# Reshaping a nanobody against a DUF4351 protein

The nanobody covers a mostly helical surface of a DUF4351 domain-containing protein from Chroococcales. Aromatic and aliphatic side chains lie there among acidic residues and lysines, with a loop near the target's N-terminus alongside. All structures and effects described here are computed predictions, untested in the laboratory.

Target sequence: MRTFYPMSNHLQYQRLSQSQQEKMSALSDALSSVLNYGEEGLLIAIQILNNEKGQMRLSAYDLLWEKLDDIGKKKLIKLLLKS

Starting nanobody: QVQLVESGGGLVQAGGSLRLSCAASGFDIRFSEAYWYRQAPGKEREWVAAIIVFTGSTRYADSVKGRFTISRDNAKNTVYLQMNSLKPEDTAVYYCNVKDYSGDSPRTDYWGQGTQVTVSA

Predicted complex (target, then binder):
């Protein structure tokens, strides 16, 4: 899709401190690991991201969104509606 | 029945402003990615702006950064494109595109009919 530049790569560099960028890299690794476990992994991903606040939380959810295919995005929305 | 209805287009002088609206019915825009595209006569349709409505994150084509703002009003189930500092090269039919994740399919794509924007020198 031409409408999605990797926001995490571009905007996060411009808006996040070096410390925050390092934390985003760790979050990316953690998300990739848990997403191998289907819906259970997605629930864990939500818990991980909900420990973040403010701009970090927004950036982390954008990162998760970009890692998900259409089925995963639909599942994420359904889970957040239940919470 | 799902509908996307664009409005707000028209004729404006260079330097002027317009606000486009994309009103959705039949589904909840909150659970979508929304896009504006435009197509000038004899040209291919090009992407202009995007919003992940759920998170509020936005993105813009380089040609419109700083001049255009995509936004949404969840209560009105509507996405907007605020266009400032308009130039003759912004002349095009503007289309709303919404990717809906809330239905029975993993994703359903909807397109509006388009609204004409004409910017005179």
């Amino acid at each position: 899709m031409r409408t999605f530049y990797p926001m995490s790569n571009h905007l996060q560099y411009q808006r996040l401190s070096q410390s925050q960028q390092e934390k985003m890299s760790a979050l990316s690794d953690a998300l990739s690991s848990v997403l191998n476990y289907g819906e259970e992994g997605l629930l864990i991903a939500i818990q991980i991201l909900n420990n973040e606040k403010g701009q970090m939380r927004l950036s982390a959810y954008d990162l998760l969104w970009e890692k998900l295919d259409d089925i995963g995005k639909k599942k994420l929305i359904k889970l957040l509606l239940k919470s | 029945q799902v509908q996307l209805v664009e409005s707000g287009g028209g004729l404006v002088q260079a330097g002027g402003s317009l606000r486009l609206s994309c009103a959705a019915s039949g589904f909840d825009i909150r659970f979508s990615e929304a896009y504006w595209y435009r197509q000038a006569p004899g040209k291919e349709r090009e992407w202009v702006a995007a919003i992940i409505v759920f998170t509020g994150s936005t993105r813009y084509a380089d040609s419109v950064k700083g001049r255009f703002t995509i936004s949404r009003d969840n209560a009105k189930n509507t996405v907007y494109l605020q266009m400032n500092s308009l130039k003759p090269e912004d002349t095009a039919v503007y289309y709303c595109n919404v990717k809906d994740y809330s239905g029975d399919s993993p994703r359903t794509d909807y397109w509006g009919q388009g609204t004409q924007v004409t910017v005179s020198a």

Numbering runs sequentially along each chain and follows no antibody scheme. At the start, the binder's CDR1 places Phe31 against target Ile77 and Leu81, and Glu33 against target Trp65 and Lys73. In CDR2, Thr55 and Ser57 hydrogen-bond to target Asp62, while Arg59 pairs with target Glu66. CDR3 gathers around target Asp70.

Each mutant is made from the current lead, initially this starting design, and compared with it. Its changes carry forward only if it becomes the lead.

## F54Q/S102Y

Predicted affinity is far lower. In the starting design, Phe54 of CDR2 rests on target Leu80, and Ser102 of CDR3 grazes target Lys74. The mutant cannot be placed reliably on the target, so there are no new contacts to show which change is responsible.

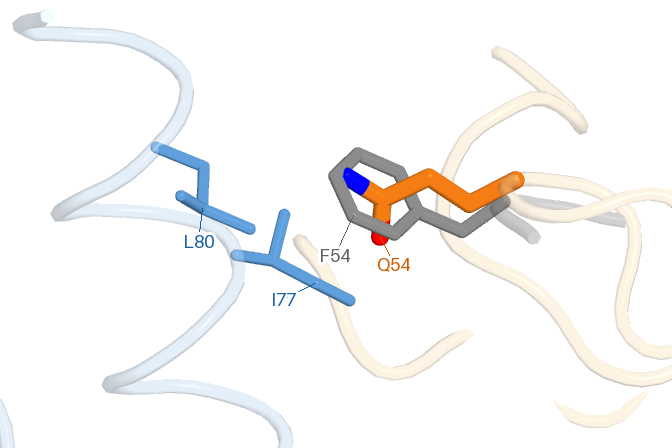
F54Q is overlaid on the earlier pose near target Ile77 and Leu80, with the old side chain gray, the new one orange and target residues blue. Only one of the repeated predictions is pictured each time, with dashes for its possible hydrogen bonds; some don't hold up in repeat predictions, and the text doesn't count them.

## F31Y/N97Y/S102L

This mutant has higher predicted affinity and becomes the current lead. Tyr31 keeps the packing against target Ile77 and Leu81, and Tyr97 only brushes target Met1. Leu102 reaches target Ile77, plausibly adding nonpolar cover that serine could not, although the three changes share the credit. Elsewhere, binder Lys99 replaces Arg107 as the salt-bridge partner of target Asp70.

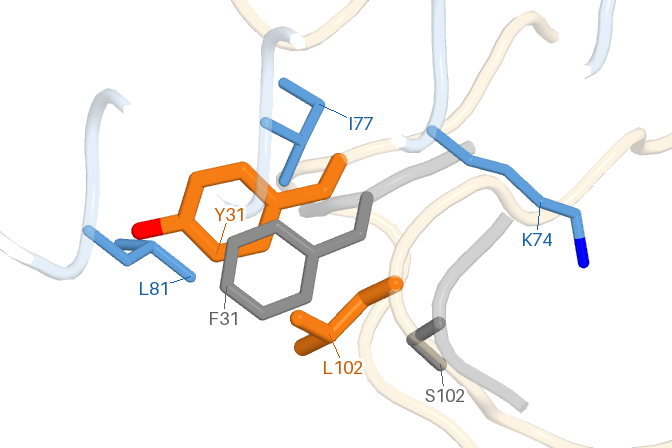
F31Y and S102L are shown with target Lys74, Ile77 and Leu81.

## E33L/F54G

The pair gives much lower predicted affinity, with no dependable pose. In the lead, Glu33 hydrogen-bonds to target Trp65 and forms a salt bridge with target Lys73, and a leucine side chain can do neither. Glycine also removes the ring that lies on target Ile77 and Leu80. Either loss could matter.

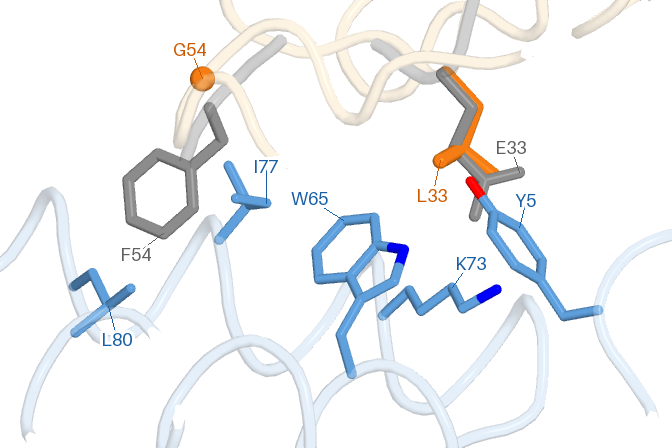
E33L and F54G are overlaid on the earlier pose near target Trp65, Lys73, Ile77 and Leu80.

## Y35M/S57M

Here predicted affinity is lower. Met57 still touches target Asp62 but lacks the hydrogen bond made by serine, and Met35 loses a faint contact with target Tyr5. The salt bridge from binder Glu33 to target Lys73 also disappears, so lost polar interactions are a likely cause.

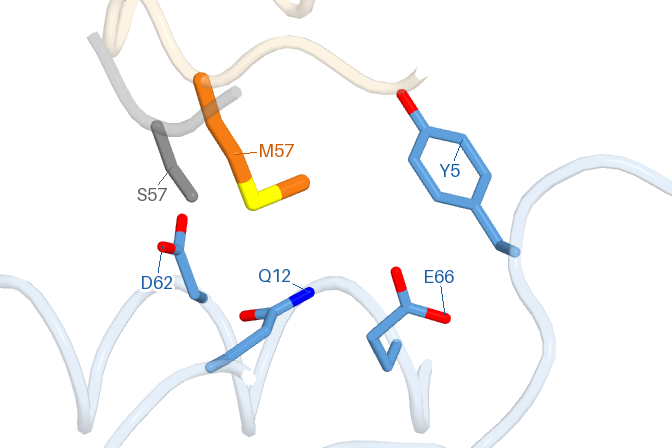
S57M is shown with target Tyr5, Gln12, Asp62 and Glu66.

## F54L/Y97R

Predicted affinity is about the same, and the lead stays. Leu54 only skims target Ile77 and Leu80, where phenylalanine packs, and Arg97 gives up a marginal contact with target Met1. The ring at binder position 54 may be dispensable, though a shift in the pose blurs the comparison.

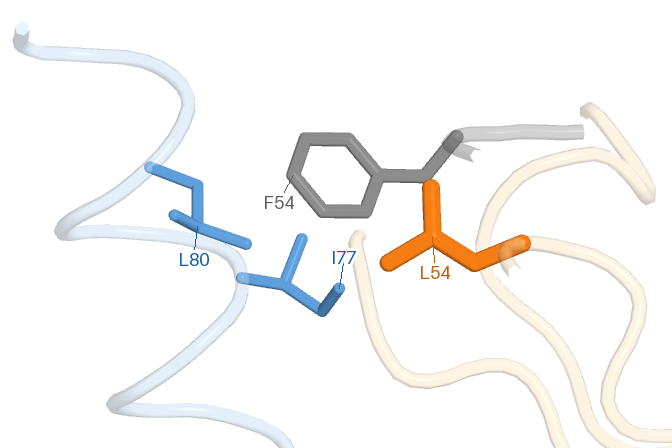
F54L is shown beside target Ile77 and Leu80.

## A50V/T55N/T58S

These CDR2 changes lower predicted affinity. Val50 gains packing on target Pro6, while Ser58 loses a light touch on target Gln12. Asn55 stays near target Asp62 without making threonine's hydrogen bond. That loss may outweigh the new packing, since a polar group needs the right geometry to bond.

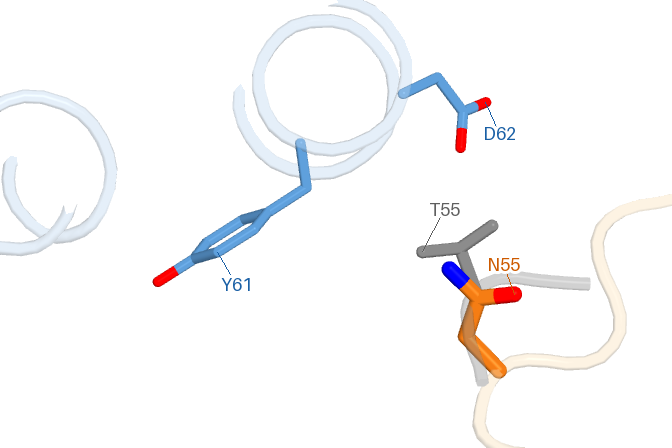
T55N is shown with target Tyr61 and Asp62.

## Y101F/S105R

The mutant matches the lead closely in predicted affinity and is not kept. Phe101 packs against target Trp65, Asp70, Lys73 and Lys74 as tyrosine does, but cannot hydrogen-bond to that aspartate. Arg105 loses serine's glancing contact with target Lys74. The ring at binder position 101 seems to matter more than its hydroxyl.

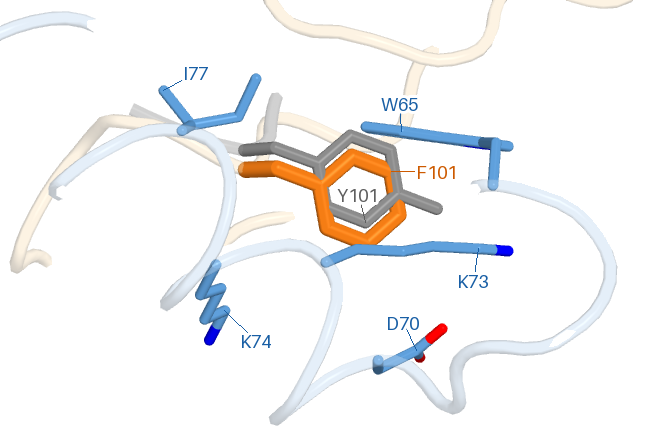
Y101F is shown among target Trp65, Asp70, Lys73 and Lys74.

## I51W/I52F

Predicted affinity falls steeply. Ile52 lies against target Trp65, whereas Phe52 meets target Tyr5 instead. Binder Val53 and Thr55 gain packing, but Tyr101 loses its hydrogen bond to target Asp70. Neither residue at binder position 51 holds a target contact, so any harm from tryptophan is probably indirect, perhaps through distortion of CDR2.

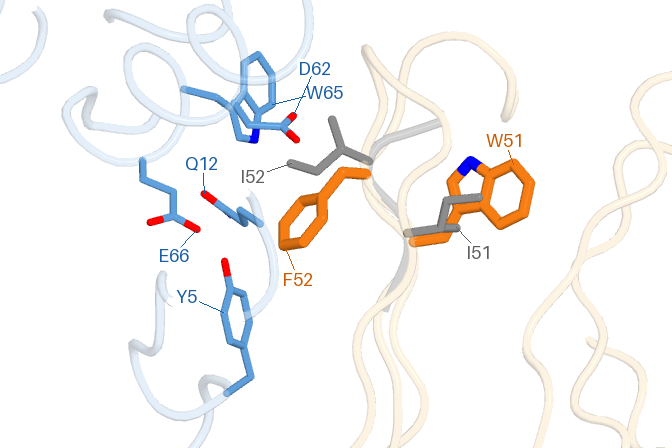
I51W and I52F are shown with target Tyr5, Asp62 and Trp65.

## D28T/F54Q

Predicted affinity is higher, making this the current lead. Binder position 28 stays clear of the target. Gln54 leaves target Ile77 and Leu80 for target Tyr61, where it both packs and forms a hydrogen bond, a plausible source of the gain. F54Q fares badly alongside S102Y in the starting design, so its companion changes or background evidently matter.

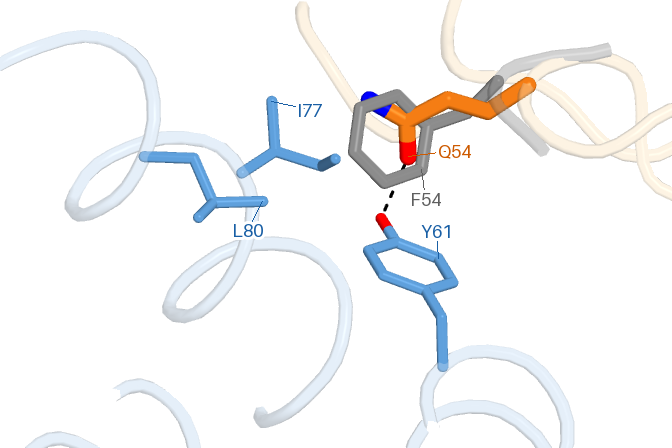
F54Q is shown with target Tyr61, Ile77 and Leu80.

## Y101E/L102F

Far lower predicted affinity follows, and no reliable pose emerges. Glutamate removes the ring that sits among target Trp65, Asp70, Lys73 and Lys74, and may be repelled by the aspartate. Phe102 adds bulk where leucine lightly touches target Ile77 and Leu81, but its own effect is unknown.

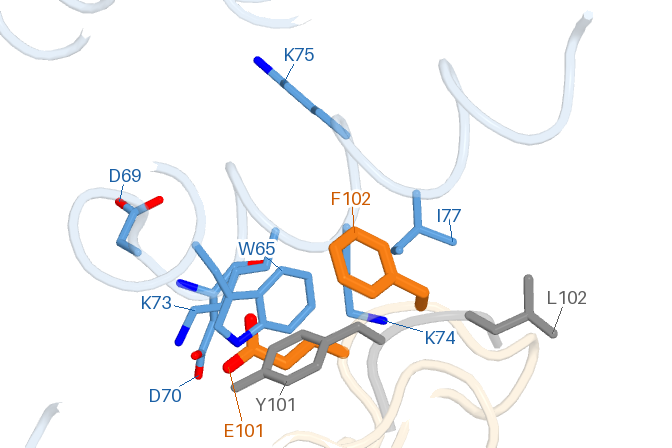
Y101E and L102F are overlaid on the earlier pose near target Trp65, Asp70, Lys73 and Ile77.

## Y31N/L102M

This mutant is much lower in predicted affinity and cannot be positioned with confidence. Tyr31 covers target Ile77 and Leu81, a nonpolar patch that small, polar asparagine probably suits poorly. Leu102 borders the same patch, so its replacement may contribute too.

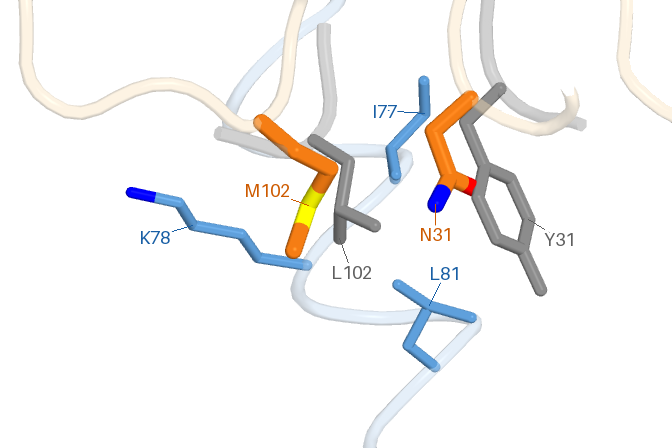
Y31N and L102M are shown with target Ile77, Lys78 and Leu81.

## R107E/D109E

With these CDR3 changes predicted affinity is higher, and the mutant becomes the current lead. Neither original residue holds a steady contact in the preceding lead, and Glu107 makes none. Glu109 approaches target Asp70, a pairing of like charges that is normally unfavorable. The contacts do not explain this gain.

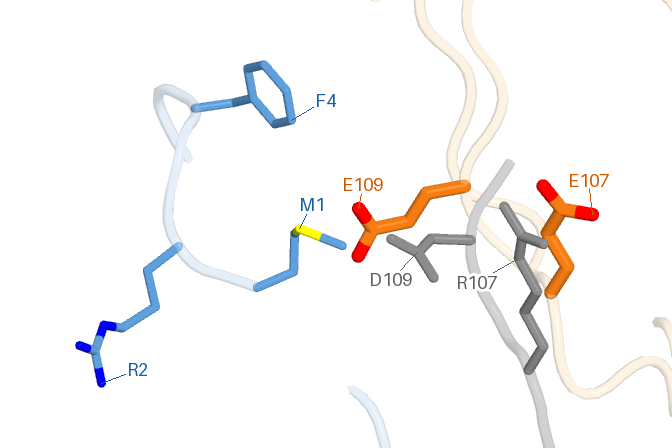
R107E and D109E are shown with target Met1, Arg2 and Phe4.

## E33Q/Y35I/S57A

Predicted affinity is essentially unchanged, so the lead remains. Gln33 gives up target Trp65 and Lys73 for target Leu81, Ile35 leaves target Tyr5, and Ala57 loses the bond to target Asp62. The binder adopts a different pose, so the tie does not show that these contacts are expendable in the original one.

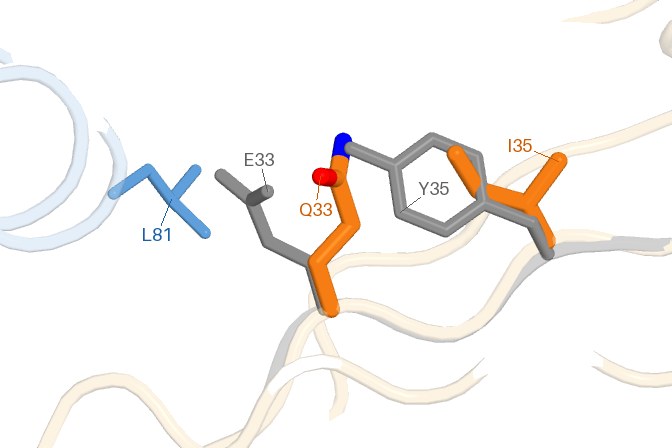
E33Q and Y35I are shown near target Leu81, with the old binder overlaid on the new pose.

## Q54F/E109D

Restoring these two starting residues lowers predicted affinity. Phe54 packs against target Trp65, Ile77 and Leu80 but forfeits the hydrogen bond to target Tyr61. Asp109 withdraws from target Asp70. The result fits a preference for glutamine at binder position 54 in this background, without isolating it.

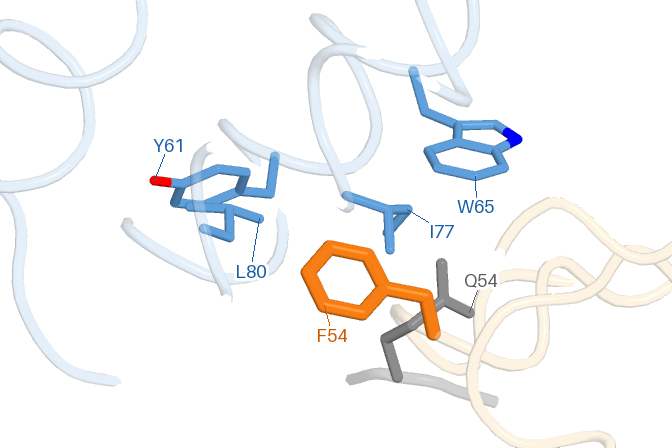
Q54F is shown with target Tyr61, Trp65, Ile77 and Leu80.

## I51V/K99R

Predicted affinity drops sharply, leaving no trustworthy pose. Lys99 forms a salt bridge with target Asp70, and arginine keeps the charge in a broader group that may fit poorly. Ile51 has no steady target contact, but shortening it could disturb the support for CDR2.

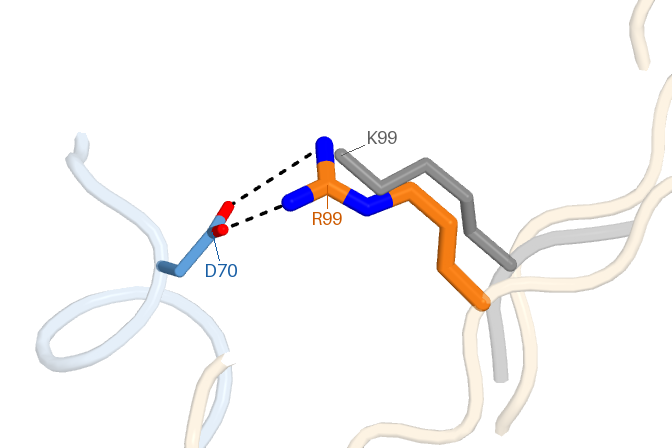
K99R is shown beside target Asp70.

## E33D/S57N

The outcome is far lower predicted affinity, with the pose uncertain. Aspartate is one carbon shorter than Glu33 and may fail to reach target Trp65 and Lys73. Asparagine is larger than Ser57 and may not reproduce its hydrogen bond to target Asp62.

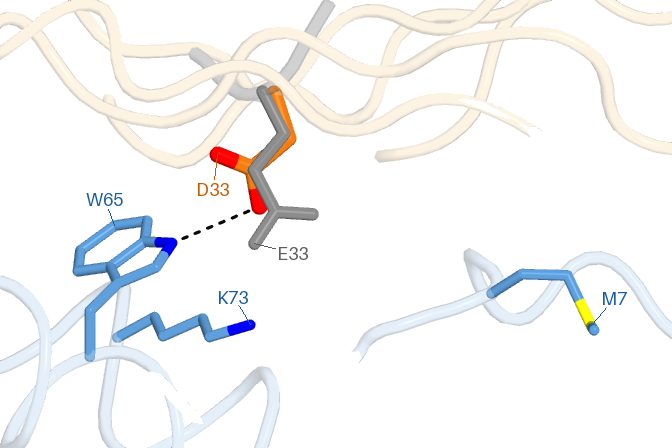
E33D is shown with target Met7, Trp65 and Lys73.

## E33Y/I52M/Q54W

Predicted affinity is again far lower, and no convincing complex emerges. All three original residues touch target Trp65. The changes remove the charge that pairs with target Lys73 and the amide that bonds to target Tyr61, while the two large rings may crowd the site.

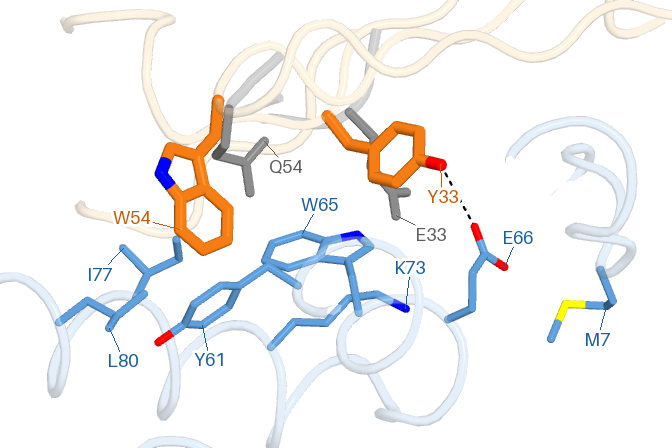
E33Y and Q54W are shown with target Tyr61, Trp65 and Lys73.

## T55S/Y97R

This pair lowers predicted affinity greatly. Ser55 keeps the hydrogen bond to target Asp62 but loses threonine's packing on target Leu58, Tyr61 and Asp62. Arg97 newly grazes target Phe4 and Tyr5. Because Y97R is tolerated alongside F54L, suspicion falls on threonine's missing methyl group, although the backgrounds differ.

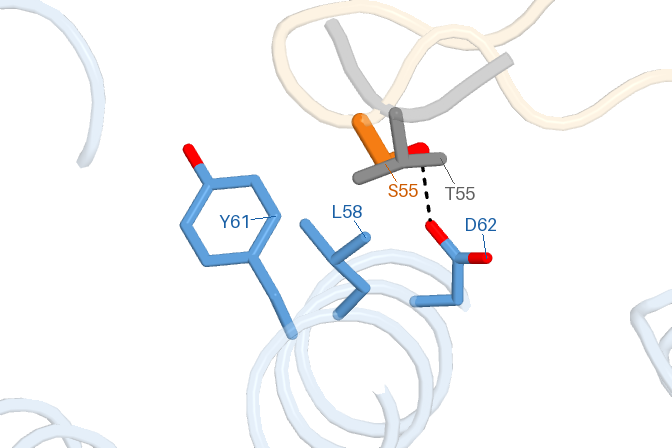
T55S is shown with target Leu58, Tyr61 and Asp62.

## Y35W/S57D

The mutant's predicted affinity is much lower, and its placement is unresolved. Asp57 would put a negative charge where serine hydrogen-bonds to target Asp62, probably causing repulsion. Tryptophan may also be too large where Tyr35 meets target Tyr5.

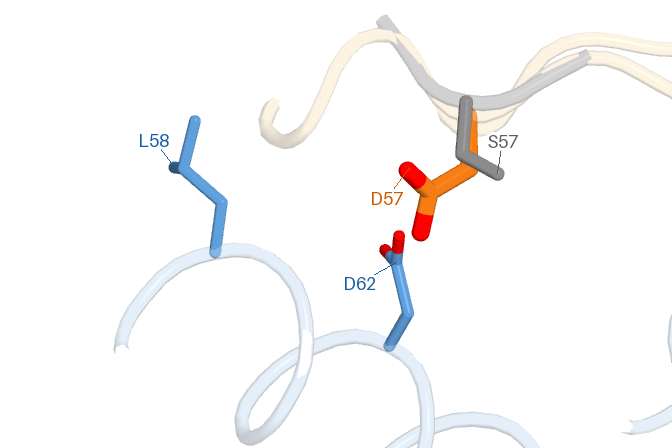
S57D is overlaid on the earlier pose near target Leu58 and Asp62.

## The final design: D28T/F31Y/F54Q/N97Y/S102L/R107E/D109E

The best design is the lead established by R107E/D109E, which also carries F31Y/N97Y/S102L and D28T/F54Q. Its predicted affinity is far higher than that of the start, and its interface is modelled with moderate confidence.

Final sequence: QVQLVESGGGLVQAGGSLRLSCAASGFTIRYSEAYWYRQAPGKEREWVAAIIVQTGSTRYADSVKGRFTISRDNAKNTVYLQMNSLKPEDTAVYYCYVKDYLGDSPETEYWGQGTQVTVSA

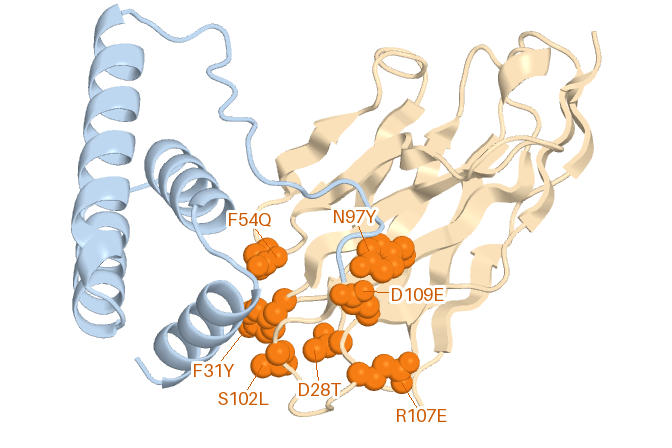
The whole final complex shows the target in pale blue and the binder in pale orange, with side chains that differ from the start as orange spheres.

## What this target wants from a binder

The predictions favor a closely fitted set of side chains around target Trp65: binder Glu33, long enough to pair with target Lys73 as well, an aliphatic Ile52, and an aromatic ring at position 101. They also favor an aromatic residue at binder position 31 over target Ile77 and Leu81, with Leu102 nearby.

Along target Tyr61 and Asp62, the preference is for neutral hydrogen-bonding groups, supplied by binder Gln54, Thr55 and Ser57. Binder Arg59 and Lys99 provide positive partners for target Glu66 and Asp70, while binder Tyr35 and Trp47 cover target Tyr5. The roles of binder Trp47 and Arg59 rest on contacts alone, and the benefit accompanying Glu107 and Glu109 remains unexplained.

The predictions disfavor bulky rings at binder positions 51 and 52, acids facing target Asp62 or replacing binder Tyr101, and loss of the ring at binder position 31. Even conservative changes such as E33D, T55S and K99R accompany large losses in predicted affinity, suggesting that length and shape count alongside charge. Since every mutant combines changes, these preferences for single positions remain inferences.